Mutational analysis of a nanobody modelled against a bacterial MerR family regulator

The target was a bacterial MerR family transcriptional regulator, or possibly one domain of it: MSKVITAKEIASRFNLSYQVINRYTNAGLLQVVSKKGNIRMYDQLITEKRLKQILELINEGYPFVLIRKKIIGI

The starting nanobody, numbered sequentially along its chain, was: QVQLVESGGGLVQAGDSLTLSCAASGRTSGIFRMGWFRQHPGKEREFVASIFVPLGKTYYADSVKGRFTISRDDVKNMVYLQMNSLKPEDTAVYYCAATTDESAGLRPEDFNYWGQGTQVTVSS

In silico complex, binder last:
């Protein structure tokens, strides 16, 4: 896989807070691939692709519950 | 908490250009949209332009499309409104606005942070 990066690193690339990345992770929308101590680590390419999908739906006006349904089916 | 400070307003003639600036400070990493609204005398605030910050996508009211350009400098936390081909009907108080609500649309009530406004007057 590609480079492994932190929630803070991904958040900064999209001009978001890391709390948003954590919330999307806790909702099952983003996948942690490993931990370095207590720090969640993500696959950069997979996570950025998924995050862009989420953000495009947000920008189009989808409520968060519908975004979860579209992406993960729950 | 987000603070917004506008600058760049003034008196110009029809056909002139003017650039408005908005400096954002505080907890800016939570902002999903930034934009500009304007208020004509005796009227409610109306949408002018916005940026969806995480993806950089821009939106314009039909009345300004092709004449106004919104842009953002992510490093400086600045948002700009370049206004070209100004008309007397562009005369208004212009407000910079931001929202931290990811579900927000483009109406004034969707924005929870506002600047104090800057006057733009376009004479014929």
């Amino acid at each position: 896989m590609s480079k492994v990066i932190t929630a803070k690193e991904i958040a900064s690339r999209f001009n978001l807070s890391y709390q948003v990345i954590n919330r999307y992770t806790n909702a099952g929308l983003l996948q942690v691939v490993s931990k370095k101590g207590n720090i969640r680590m993500y696959d950069q390419l997979i996570t950025e692709k998924r995050l862009k999908q989420i953000l495009e739906l947000i920008n189009e006006g989808y409520p968060f519950v519908l975004i979860r349904k579209k992406i993960i089916g729950i | 908490q987000v603070q917004l400070v506008e600058s760049g307003g003034g008196l110009v003639q029809a056909g002139d250009s003017l650039t408005l600036s908005c400096a954002a400070s505080g907890r800016t990493s939570g902002i999903f949209r930034m934009g500009w609204f304007r208020q004509h005398p005796g009227k409610e605030r109306e949408f002018v332009a916005s940026i969806f910050v995480p993806l950089g996508k821009t939106y314009y009211a039909d009345s300004v499309k092709g004449r106004f350009t919104i842009s953002r400098d992510d490093v400086k936390n600045m948002v700009y409104l370049q206004m070209n081909s100004l008309k007397p009907e562009d005369t208004a108080v212009y407000y910079c606005a931001a929202t931290t609500d990811e579900s927000a649309g483009l109406r004034p009530e969707d924005f929870n942070y506002w600047g104090q406004g800057t006057q733009v007057t376009v004479s014929s």

The target's site comprised helical residues F14, V20, R23, Y24, L55, E56, I58, N59, E60 and F64, and loop residues N15, L16, S17 and G61. The nanobody met it with all three CDRs and framework residue D74. All structures and outcomes here were computed, and none was measured. Each variant was built on and compared with the incumbent, the best design up to that point.

F32L with N112A was predicted to be severely damaging. In CDR1, F32 had rested on target L16 and V20, whereas leucine only grazed L16. Position 112 in CDR3 made no lasting contact either way, so poorer hydrophobic filling at 32 was the likelier cause.

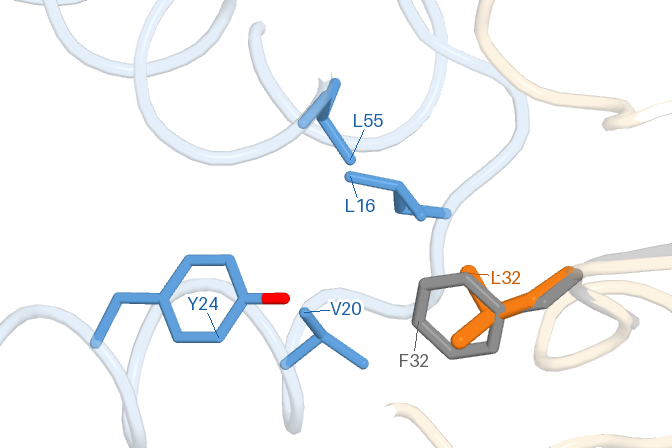
F32L beside target L16, V20, Y24 and L55, with the old side chain gray, the new one orange and target residues blue. In every panel, a dashed line is a polar contact in that particular model; the description keeps to bonds found in a majority of the models.

R33F with Y59F was computed to be strongly unfavorable. R33 in CDR1 and Y59 in CDR2 had both hydrogen-bonded to target N59, with R33 also bonding to its backbone. Phenylalanine side chains cannot make these bonds, which may explain why no reliable binding mode emerged.

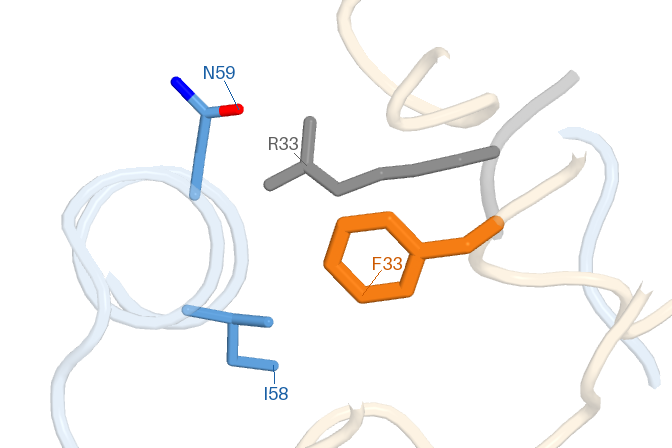
R33F near target I58 and N59.

The pairing of I31V and G105R was predicted to be advantageous and became the incumbent. Either residue at CDR1 position 31 only brushed target N15, and neither at CDR3 position 105 held a stable contact. The contacts left the gain unexplained.

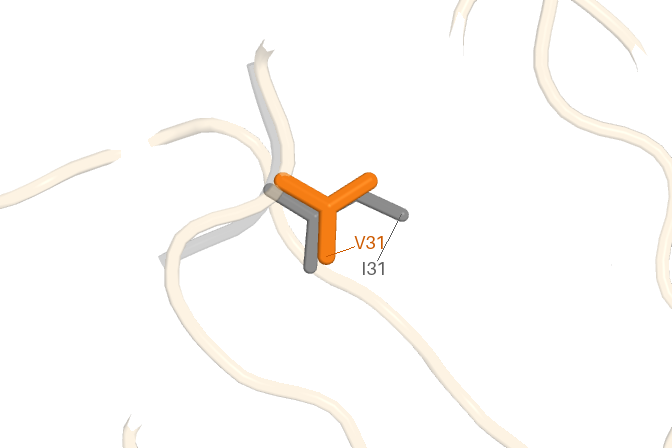
I31V, with no target residue near enough to be drawn.

S29L with D101Y was computed to be favorable and was carried forward. In CDR1, a backbone hydrogen bond from S29 to target S17 gave way to leucine packing against N15. CDR3 position 101 stayed clear of the target, but its neighbor E102 gained packing against target Y24. Either mutation could have helped.

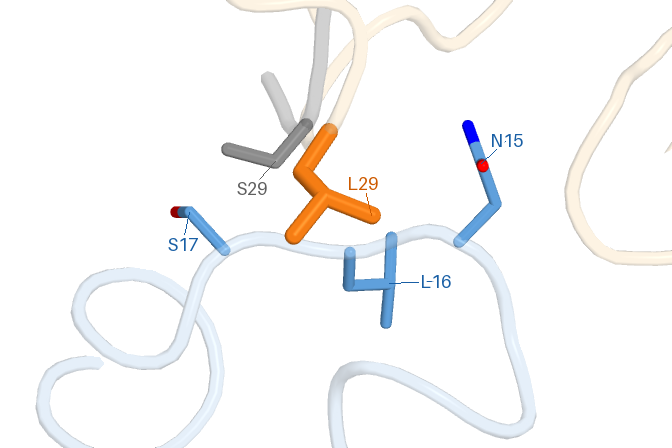
S29L beside target N15, L16 and S17.

R33K with K57R was predicted to be tolerated, with no clear change, and the incumbent stood. Lysine at 33 lost the hydrogen bonds to target N59. In CDR2, however, R57 formed a salt bridge with target E56, where K57 had merely skimmed N59, and binder V31 gained a backbone hydrogen bond to N15. These gains may have offset the loss.

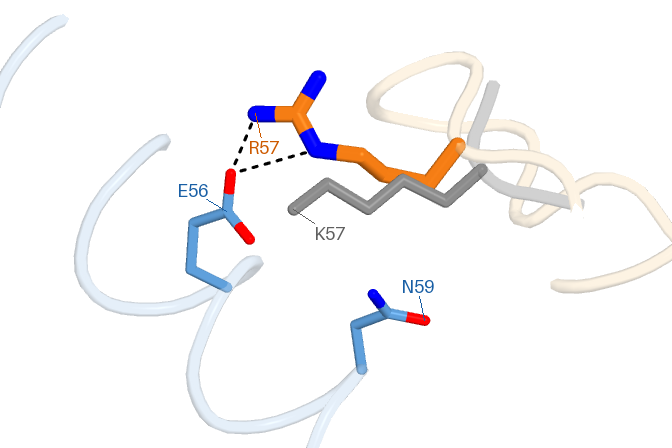
K57R with target E56 and N59.

A strongly unfavorable result was computed for G30K with R33Y. In CDR1, K30 hydrogen-bonded to target N15 and lay against L16 and S17, replacing glycine's backbone-to-backbone bond with N15, while binder L29 lost its packing there. Y33 still bonded to target N59, but no longer to its backbone. That loss, or strain from replacing a flexible glycine, may have outweighed the new contacts.

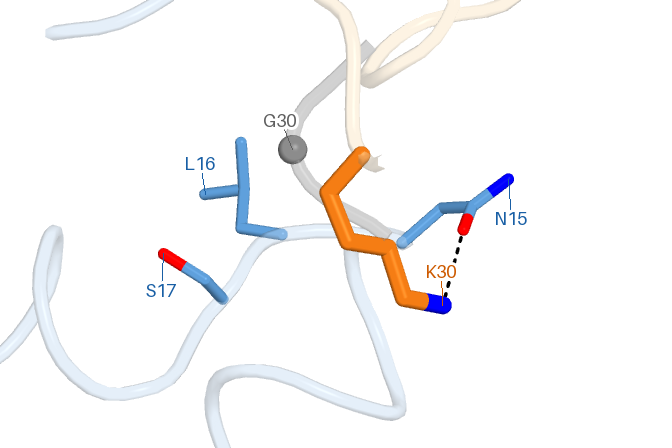
G30K against target N15, L16 and S17.

The reversions L29S and R105G were together predicted to be damaging. Serine packed against target S17 instead of N15, and glycine gave up arginine's glancing contacts with N59, E60 and G61. Binder D74 regained a hydrogen bond to N15, but E102 lost its packing on Y24. At least one of L29 and R105 therefore seemed useful.

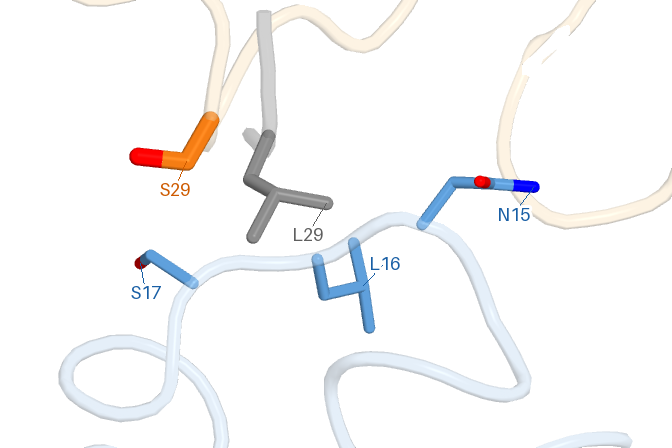
L29S near target N15, L16 and S17.

E102G with R105G was computed to be strongly unfavorable. E102 had formed a salt bridge with target R23, hydrogen-bonded to Y24 and packed against Y24 and I58, whereas glycine scarcely reached I58. Position 105 again lost its light contacts, and added packing elsewhere did not compensate. Since the previous variant shared R105G and suffered less, losing the glutamate probably mattered greatly.

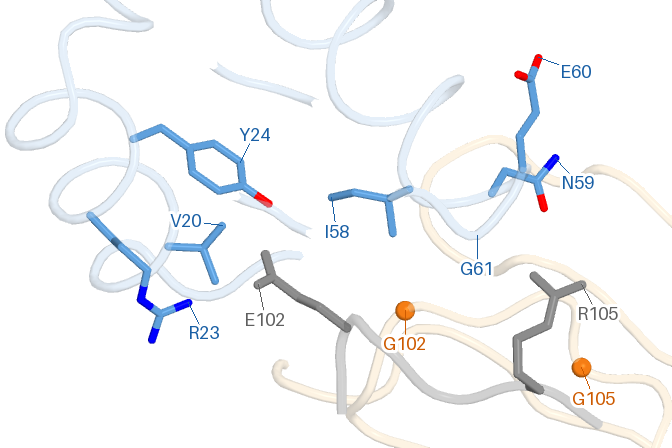
E102G and R105G with target V20, R23, Y24, I58, N59, E60 and G61.

F32W with D110E was predicted to be advantageous, giving a new incumbent. F32 by then packed only against target L16, while tryptophan spanned L16, V20, L55 and I58. Binder L55 also gained packing on target F14, and R105 a hydrogen bond to the backbone of E60. CDR3 position 110 had no lasting contact in either form, so the larger ring filling a hydrophobic patch was the plausible, though not isolated, cause.

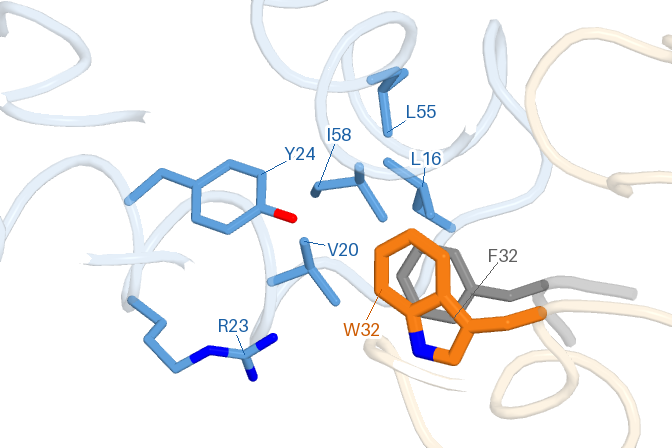
F32W among target L16, V20, R23, Y24, L55 and I58.

For R33S with E102V, the prediction was severely damaging. Serine did not engage target N59, and valine kept the packing on I58 without the polar bonds to R23 and Y24. Binder W32, L55 and Y59 also lost some packing. New CDR1 backbone bonds to target N15 apparently could not replace the polar anchors.

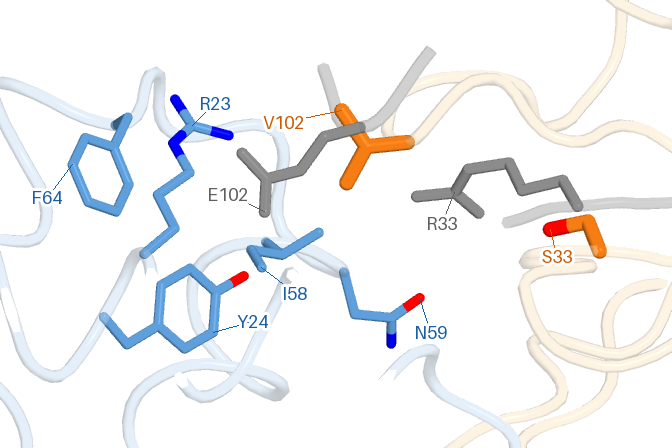
E102V and R33S with target R23, Y24, I58, N59 and F64.

F52V with Y59W, both in CDR2, was computed to be strongly unfavorable. F52 had covered target L55, I58 and N59, and Y59 had both bonded to and leaned on N59. The variant could not be placed with confidence. Valine may have been too small, or tryptophan too bulky.

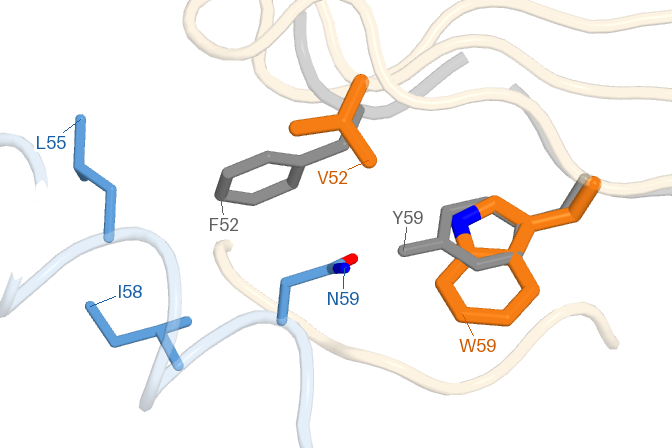
F52V and Y59W near target L55, I58 and N59.

W32L with E102D was predicted to be damaging. Leucine again only grazed target L16, surrendering tryptophan's broad coverage. Aspartate kept the negative charge but lost the bonds to R23 and Y24 and hardly met I58, suggesting that reach mattered as well as charge. Binder P54 lost its packing on L16 and R105 its bond to E60, although CDR1 gained backbone bonds to N15.

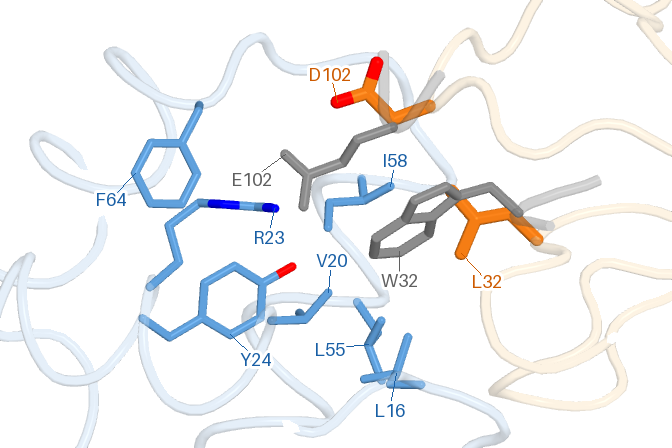
W32L and E102D with target L16, V20, R23, Y24, L55, I58 and F64.

L29P with Y59H was computed to be neutral and was not adopted. L29 had by then only skimmed target N15, L16 and S17, so proline gave up little. Histidine lost tyrosine's hydrogen bond and packing at target N59, and R105 lost its bond to E60. A new salt bridge between binder K57 and target E56 may have compensated.

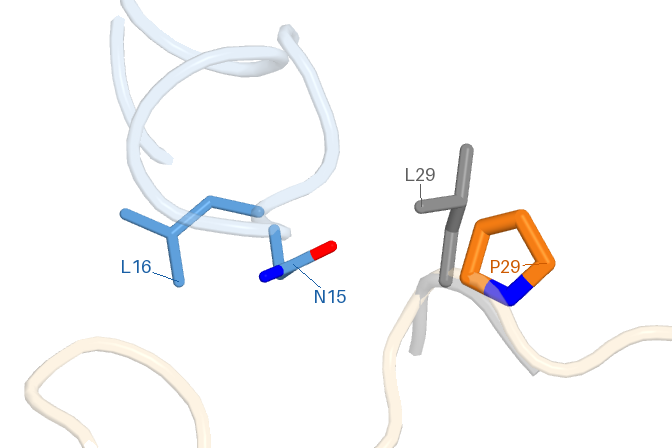
L29P beside target N15 and L16.

R33N with E102K was computed to be unfavorable. Asparagine did not hold target N59, and lysine put a positive charge beside R23, replacing attraction with likely repulsion. Binder F52 and Y59 lost some packing and R105 its bond to E60, while K57 paired with target E56 and binder L55 touched target K52. The contacts did not clearly explain why this cost less than R33S with E102V.

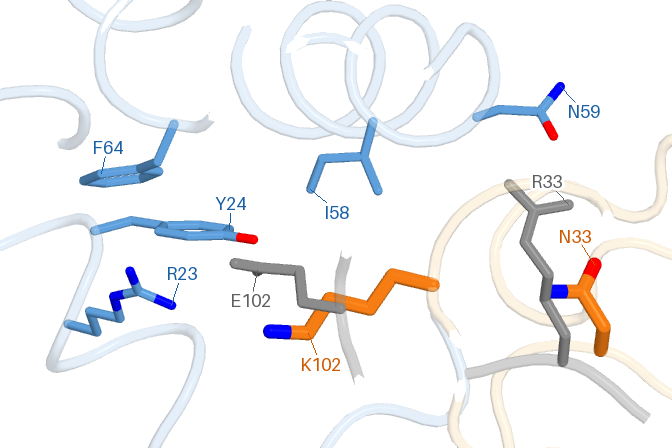
E102K and R33N with target R23, Y24, I58, N59 and F64.

Combining R33T with P54M was predicted to be severely damaging. P54 in CDR2 had nestled against target L16 and L55, and the variant had no dependable binding mode. Threonine was probably too short to reproduce arginine's bonds to N59, and methionine may have loosened a loop that proline had stiffened.

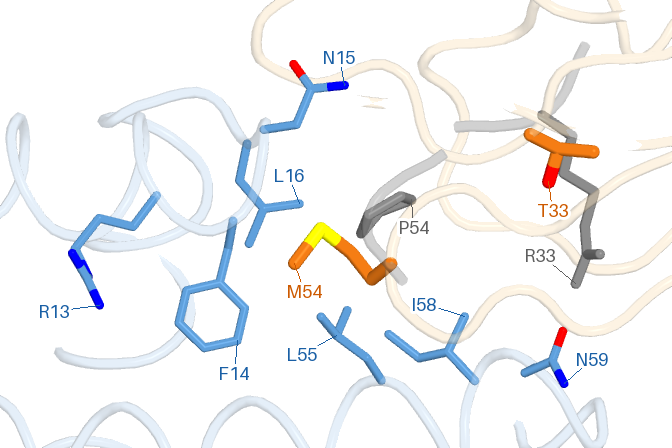
P54M and R33T with target R13, F14, N15, L16, L55, I58 and N59.

R33Y with F52I was computed to be strongly unfavorable. It replaced both the arginine bonded to target N59 and the ring lying across L55, I58 and N59, and the modelled complex became uncertain. Both mutations plausibly disturbed the same stretch of helix, but their effects could not be separated.

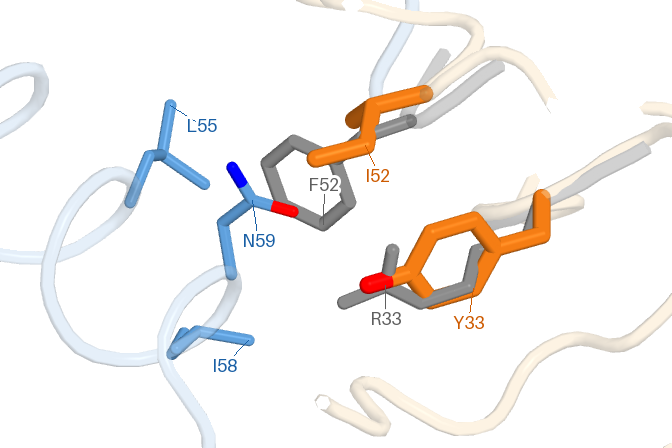
F52I and R33Y near target L55, I58 and N59, with the variant laid onto the earlier design's pose.

The best design overall was thus the one produced by F32W with D110E, which also carried S29L, I31V, D101Y and G105R. It was predicted to be far more favorable than the start, with a confidently modelled interface.

Its sequence was: QVQLVESGGGLVQAGDSLTLSCAASGRTLGVWRMGWFRQHPGKEREFVASIFVPLGKTYYADSVKGRFTISRDDVKNMVYLQMNSLKPEDTAVYYCAATTYESARLRPEEFNYWGQGTQVTVSS

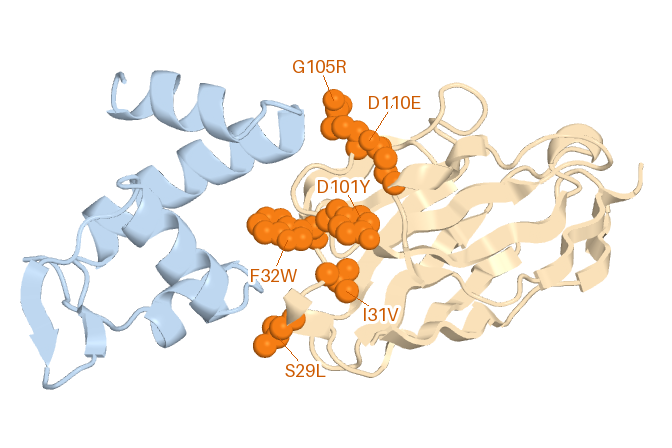
The final complex, with the target pale blue, the binder pale orange and side chains that differ from the start as orange spheres.

Although mutations always came in pairs, the predictions favored a hydrophobic center flanked by long polar side chains. A large aromatic at binder position 32, preferably tryptophan, covered target L16, V20, L55 and I58, supported by binder F52, P54 and L55. Glutamate at 102 had the charge and length to engage target R23 and Y24. Arginine at 33 and tyrosine at 59 held target N59, while binder V53 and D74 met N15 and R105 reached the backbone of E60. Lysine at 33 and histidine at 59 were tolerated in variants that gained a salt bridge from position 57 to target E56, and position 29 accepted proline. The predictions argued against leucine at 32, smaller aliphatic residues at 52, uncharged residues at 33, and any shortening, neutralization or charge reversal at 102.